Interviewer: The target is a rhodanese domain-containing protein from Caulobacteraceae: MFSLFTVNNLTPADVKTGLDEGKIVLVDVREVGEHNAERIKGAVNVPLSKLETAKLPDAEGKTLVMHCQGGVRSAKAVTLCRKRGLIVDHHLAGGIGAWKASGLPTTR

The starting binder is a nanobody: QLQLVESGGGLVQAGGSMRLSCAASRNVANDLMGWHRQAPGKQRELVAKILRTQTLYADSVKGRFTISRDNTKNTVYLQMNSLKVEDTAVYYCAAAIEETREEYWGQGTQVTVSS

In silico complex, binder last:
Amino acid sequence: MFSLFTVNNLTPADVKTGLDEGKIVLVDVREVGEHNAERIKGAVNVPLSKLETAKLPDAEGKTLVMHCQGGVRSAKAVTLCRKRGLIVDHHLAGGIGAWKASGLPTTR
Amino acid sequence: QLQLVESGGGLVQAGGSMRLSCAASRNVANDLMGWHRQAPGKQRELVAKILRTQTLYADSVKGRFTISRDNTKNTVYLQMNSLKVEDTAVYYCAAAIEETREEYWGQGTQVTVSS
């Protein structure tokens, strides 16, 4: 049974396509040190630890997609955003780990 | 504890418009509200949802359907324009209460789009 609480799991391919087409805003909820050490190009860092109060990027009609290292923190980020009154329904399944495993590039 | 009653369904010709209403038994201004639909032989799918002023739509209805709310009436609307035969389904209103993780569903209202 489908639920309003459903979080949509995007594959690395889905996220790459969305970024290439300008249809998504990717948010990295890992801590700053993790982001600075290695990141997906174009991702905005908003650490999960600060998410309740941090300013999220303006999606401007795009789909906001959360990611982390392995997917757990980004799923929690969806819940926290909803409590703030923001619809965030999407995350990168498997996080930057799956991104790299799919052969997609990162920036250091 | 929360009751949802859909109305506004019926028969409409393809290309036509229809507005569904979902009346809630109490204030739902801060709750995640949405519409799902289930066509014959298919799984129930999300159509649209709204949280405060933010909205999200299924790709199949973007540009044709609009979800909105009137908090003074505790009512959520689904305006459906440019209707297609494939929009034929039972439409369900739902509410998701983040604090309790509970979901509430209406009884559904039939929308039939004829060619």

Where does it sit?

Designer: On the target's N-terminal loop, Met1 to Phe5, and a patch where helical Arg82 to Arg84 lead into a loop carrying Gly85, Leu86, Ile87 and Asp89. Numbering is sequential along each chain, with no antibody scheme. All structures and outcomes here are computed predictions, not measurements.

Interviewer: In the binder's CDR2, Leu51 rests against target Arg82, Gly85, Leu86 and Ile87. Is binding better with L51F?

Designer: No, it is predicted to be worse than for the start, our reference until a candidate beats it. No reliable pose emerges; the ring may be too bulky here.

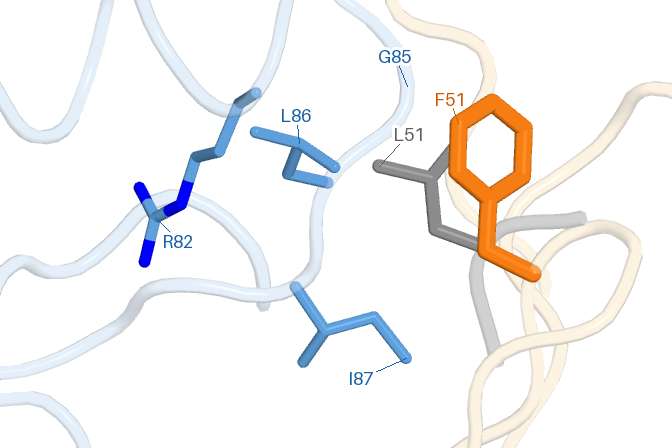
L51F beside target Arg82, Gly85, Leu86 and Ile87, with the old side chain gray, the new one orange and target residues blue. Here and below, any dashes link polar atoms that lie close in one sampled model; the text counts only contacts that most of the models share.

Interviewer: Glu98 in CDR3 touches target Lys83. Would E98Y bind any differently?

Designer: Yes, more weakly, by prediction. Its placement is uncertain, so contacts cannot explain the loss.

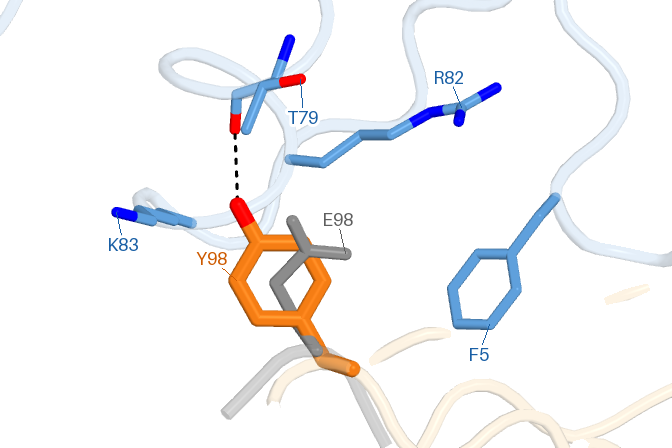
E98Y with target Phe5, Thr79, Arg82 and Lys83.

Interviewer: Arg101, also in CDR3, lies against target Phe5. Does R101S lose affinity?

Designer: Yes, predicted affinity is lost. The pose is unresolved, but serine may be too short to cover that ring.

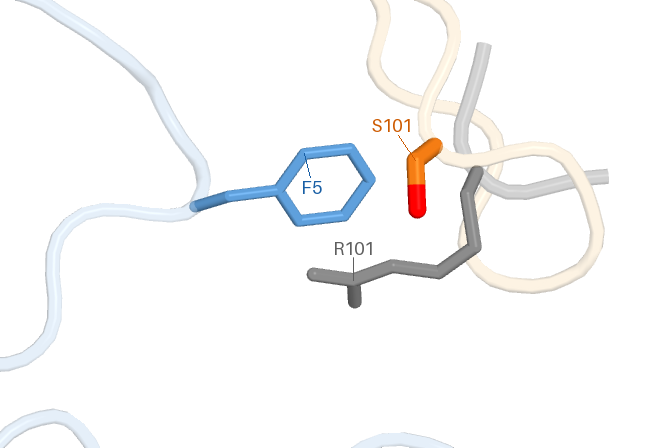
R101S beside target Phe5.

Interviewer: Leu56 in CDR2 contacts target Ile87. What consequence does L56R have?

Designer: Modelled binding becomes stronger, making this the reference. Arginine keeps the contact and hydrogen-bonds to Ile87's backbone, probably helped by pairing a long hydrocarbon stem with a polar tip. Elsewhere, binder Glu98 gains a hydrogen bond to target Thr79, while binder Lys49 loses one to target Leu4's backbone.

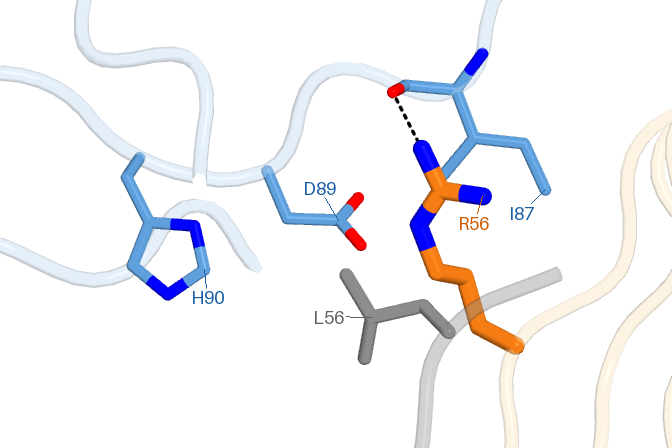
L56R with target Ile87, Asp89 and His90.

Interviewer: So binder Glu98 now meets target Thr79 and Lys83. Does E98A bind better?

Designer: No, far worse in the prediction, with no dependable pose. Alanine lacks glutamate's reach and hydrogen-bonding end, and either could matter.

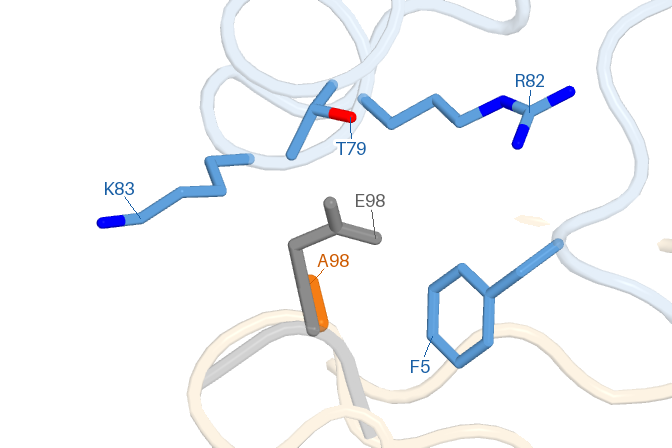
E98A near target Thr79, Arg82 and Lys83.

Interviewer: Lys49 in CDR2 touches target Leu4 and forms a salt bridge with Asp89, near the similarly charged Arg82. Would K49R bind differently?

Designer: Yes, it is expected to bind far more weakly, and cannot be placed reliably. The charge is unchanged, so arginine's broader tip may fit poorly.

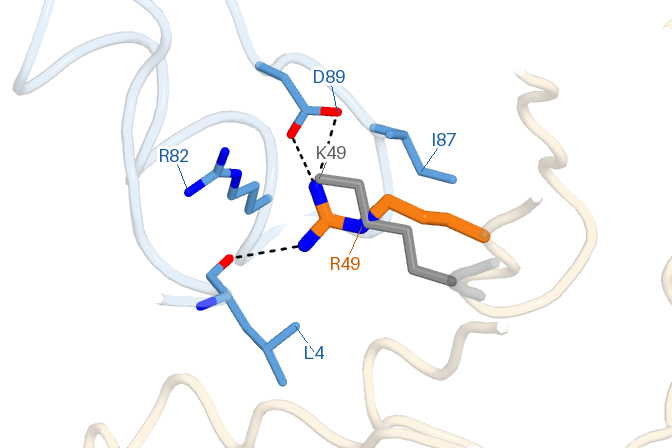
K49R among target Leu4, Arg82, Ile87 and Asp89.

Interviewer: Binder Arg101 still meets target Phe5, now close to the positive Arg82. Does R101F lose affinity?

Designer: Yes, the computed loss is large. The new ring only grazes Phe5, although binder Glu98 gains contact there. An aromatic neighbour apparently does not guarantee stacking.

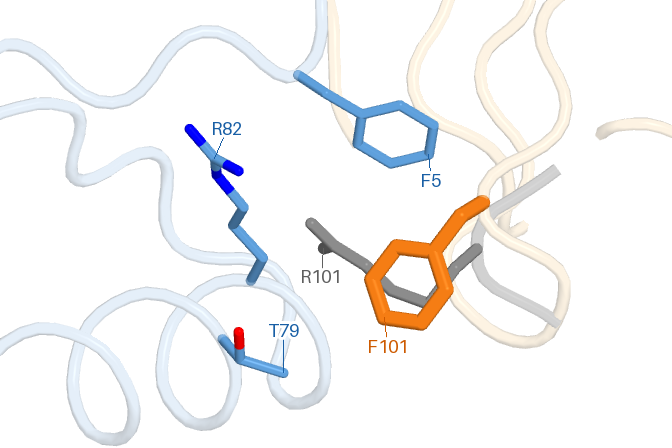
R101F with target Phe5, Thr79 and Arg82.

Interviewer: What does R101L do at that same Phe5 contact?

Designer: Predicted binding becomes weaker. Leucine still lies against Phe5 and removes the like-charge pairing, which suggests arginine offers more than hydrophobic contact.

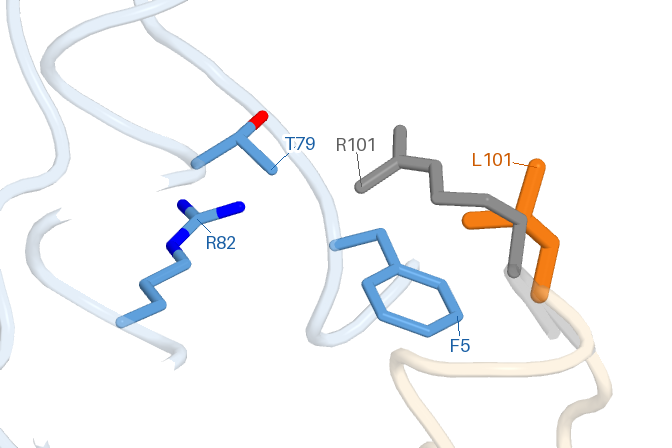
R101L near target Phe5, Thr79 and Arg82.

Interviewer: Gly34 in CDR1 hardly reaches target Leu4. Is binding better with G34R?

Designer: No, it is modelled as worse. Arginine contacts Leu4 and hydrogen-bonds to its backbone, but binder Leu32 and Lys49 both lose Leu4. That displacement may outweigh the new contacts here and elsewhere.

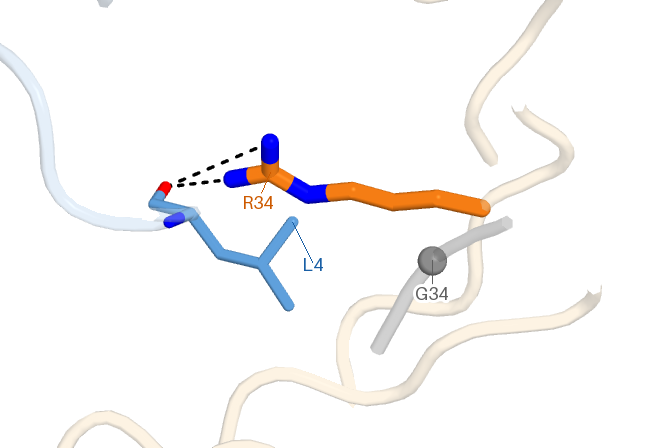
G34R beside target Leu4.

Interviewer: Glu103 in CDR3 touches target Ser3 and Phe5, hydrogen-bonding to Ser3 and the Leu4 backbone. Would E103D bind any differently?

Designer: Yes, far more weakly by prediction, without a trustworthy pose. Aspartate keeps the charge but is one carbon shorter, perhaps too short for those bonds.

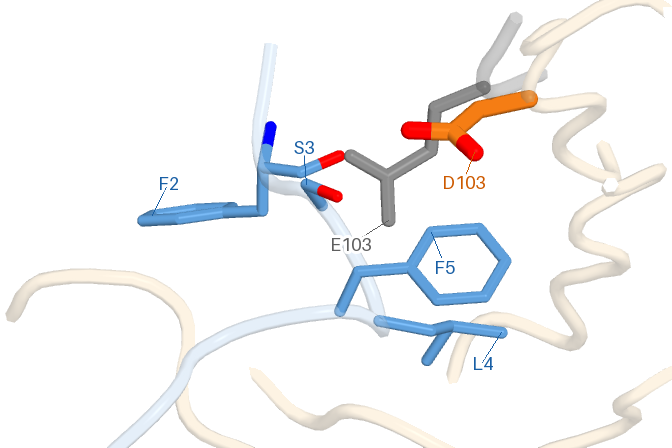
E103D with target Phe2, Ser3, Leu4 and Phe5.

Interviewer: With Arg56 in place, does R101S, replacing the arginine against target Phe5, lose affinity?

Designer: Yes, computed affinity falls again. Serine scarcely reaches Phe5, consistent with a need for length here.

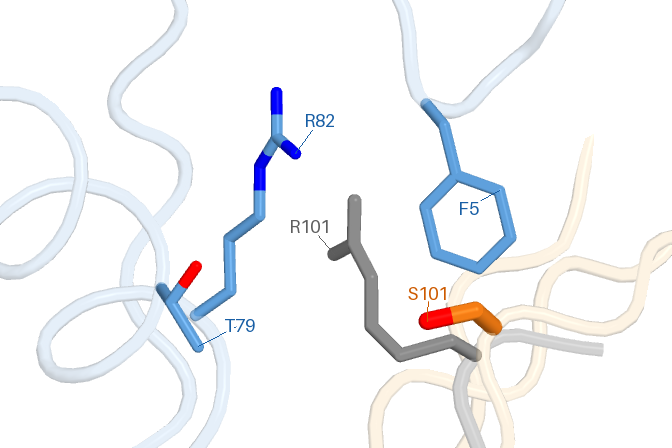
R101S with target Phe5, Thr79 and Arg82.

Interviewer: Leu32 in CDR1 rests on target Leu4. What follows from L32F?

Designer: Predicted binding strengthens, and this candidate becomes the reference. Phenylalanine spans target Leu4, Arg82 and Ile87, so its broad ring likely ties both parts of the site together. Binder Glu98 loses its contact and hydrogen bond with target Thr79.

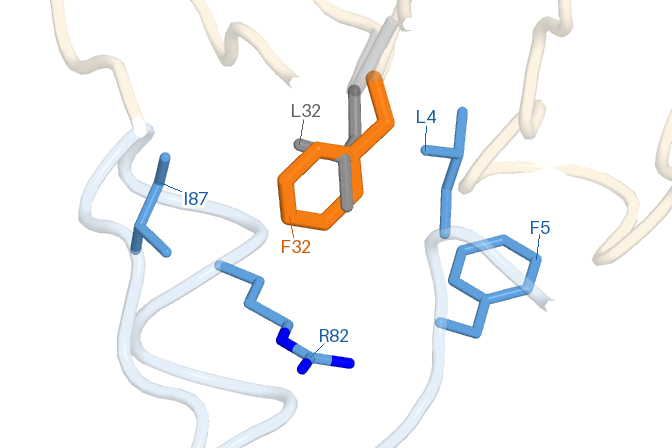
L32F among target Leu4, Phe5, Arg82 and Ile87.

Interviewer: Gln54 in CDR2 lies along target Leu86 and Ile87, hydrogen-bonding to the latter's backbone. Does Q54Y bind better?

Designer: No, the prediction is far worse, and the pose is unsettled. A rigid tyrosine probably cannot reproduce the amide's backbone bond.

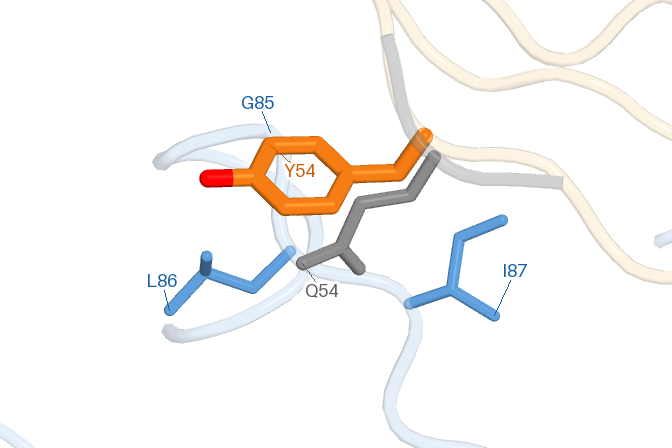
Q54Y beside target Gly85, Leu86 and Ile87.

Interviewer: Binder Glu98 is left touching target Lys83. Would E98Q bind differently from the reference?

Designer: Yes, more strongly as modelled, so the mutation is kept. Glutamine settles against target Arg82 and hydrogen-bonds to its backbone, plausibly because an amide can donate a bond that a carboxylate cannot. The binder's framework His36 also gains a hydrogen bond to target Phe2's backbone, while binder Glu103 packs less closely against Ser3.

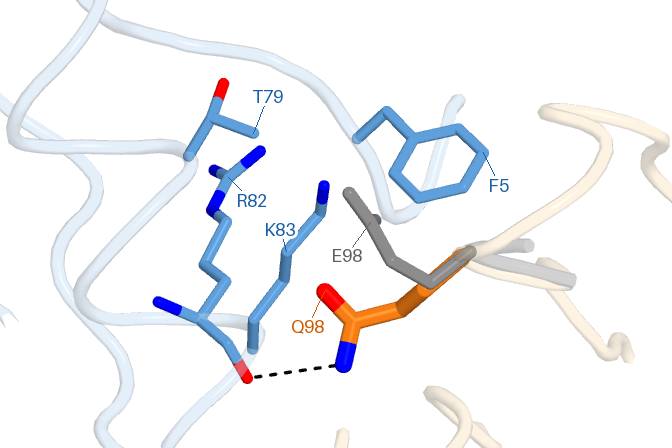
E98Q with target Phe5, Thr79, Arg82 and Lys83.

Interviewer: Binder Phe32 now contacts target Leu4, Phe5, Arg82 and Ile87. Does F32V lose affinity?

Designer: Yes, a great deal of predicted affinity. Valine retains only Leu4 and seems too small to bridge the site, despite contacts gained by binder Gln98 and Glu103.

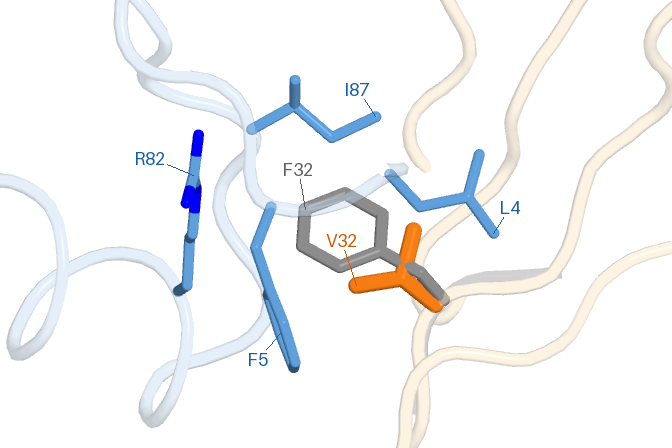
F32V among target Leu4, Phe5, Arg82 and Ile87.

Interviewer: Met33 in CDR1 just brushes target Leu4. What consequence does M33T have?

Designer: Essentially none for computed binding, and the reference keeps methionine. Threonine is equally peripheral, which probably explains it.

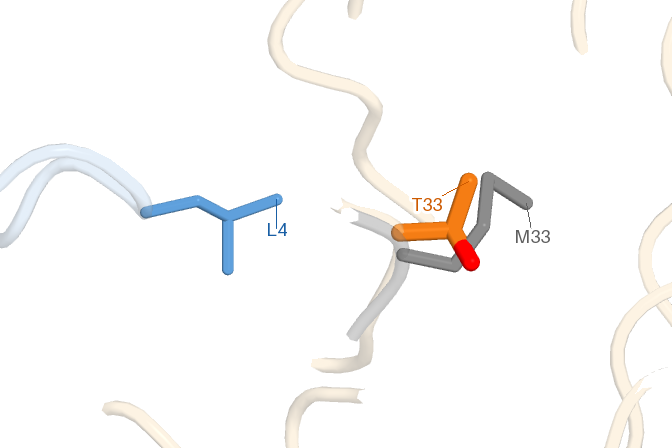
M33T beside target Leu4.

Interviewer: Binder Gln98 touches target Arg82 and bonds to its backbone. Is binding better with Q98W?

Designer: No, it is predicted to be worse. Tryptophan contacts target Phe5 and Arg82, but that hydrogen bond disappears, as does the one binder Lys49 has regained to target Leu4. The added surface apparently fails to compensate.

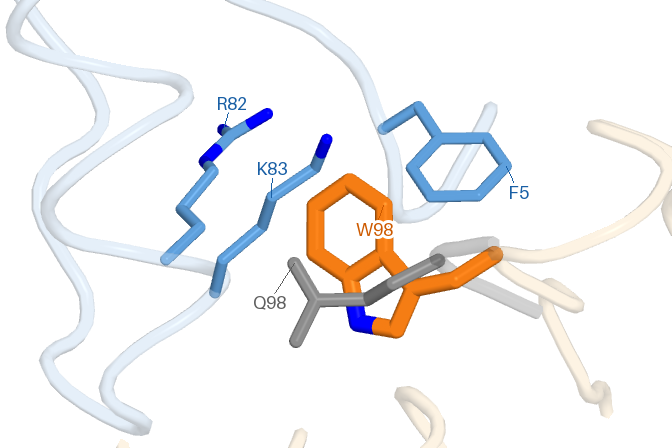
Q98W near target Phe5, Arg82 and Lys83.

Interviewer: F32L restores leucine where the binder's ring spans target Leu4, Phe5, Arg82 and Ile87. Would it bind differently?

Designer: Yes, more weakly in the prediction. Leucine holds Leu4 and Phe5 but misses Arg82 and Ile87. Binder Gln98 gains a hydrogen bond to target Lys83's backbone, seemingly too little to replace the bridge.

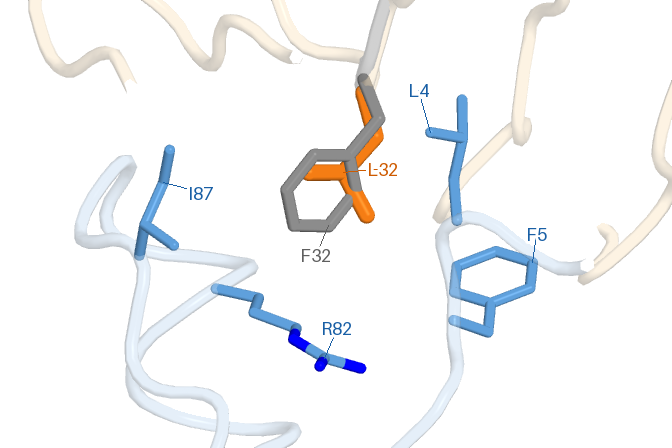
F32L with target Leu4, Phe5, Arg82 and Ile87.

Interviewer: Thr55 in CDR2 makes only glancing contact with target Ile87. Does T55Y lose affinity?

Designer: No, predicted affinity is roughly preserved, and threonine stays. Tyrosine also only skims Ile87, so its bulk likely adds little.

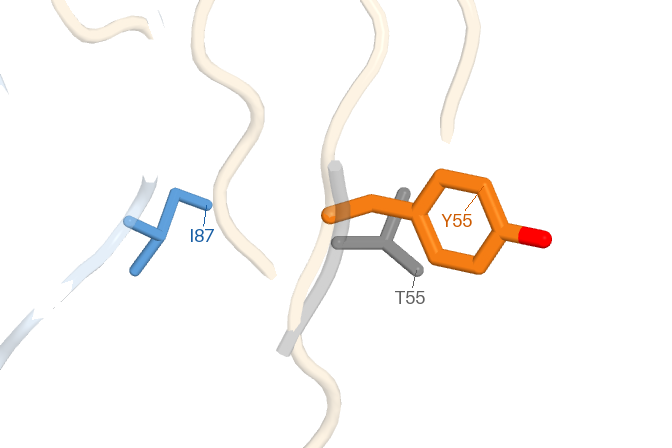
T55Y beside target Ile87.

Interviewer: Which candidate is best overall?

Designer: The one combining L32F, L56R and E98Q. It is predicted to bind far better than the start, with a confidently modelled interface: QLQLVESGGGLVQAGGSMRLSCAASRNVANDFMGWHRQAPGKQRELVAKILRTQTRYADSVKGRFTISRDNTKNTVYLQMNSLKVEDTAVYYCAAAIQETREEYWGQGTQVTVSS

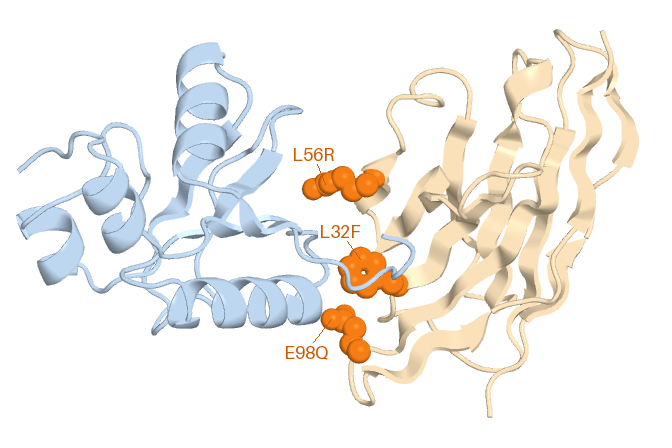
The final complex, with the target pale blue, the binder pale orange and the side chains changed by L32F, L56R and E98Q as orange spheres.

Interviewer: What does this target want from a binder?

Designer: The predictions favor hydrophobic cover for target Leu4, Phe5 and Ile87, together with hydrogen bonds to exposed backbone. On the binder, that means an aromatic Phe32 bridging the site, leucine at 51, and long, flexible polar side chains: Gln54 and Arg56 for the Ile87 backbone, and Gln98 for that of Arg82. They also favor keeping binder Lys49 opposite Asp89, Glu103 at Ser3, and Arg101 against Phe5.

They disfavor smaller side chains at 32, arginine at 34, rings at 51, 54, 98 or 101, alanine at 98, and serine or leucine at 101. Even charge-preserving mutations at 49 and 103 are predicted to cost heavily, suggesting that reach and shape matter there, whereas those tried at the peripheral positions 33 and 55 make little difference.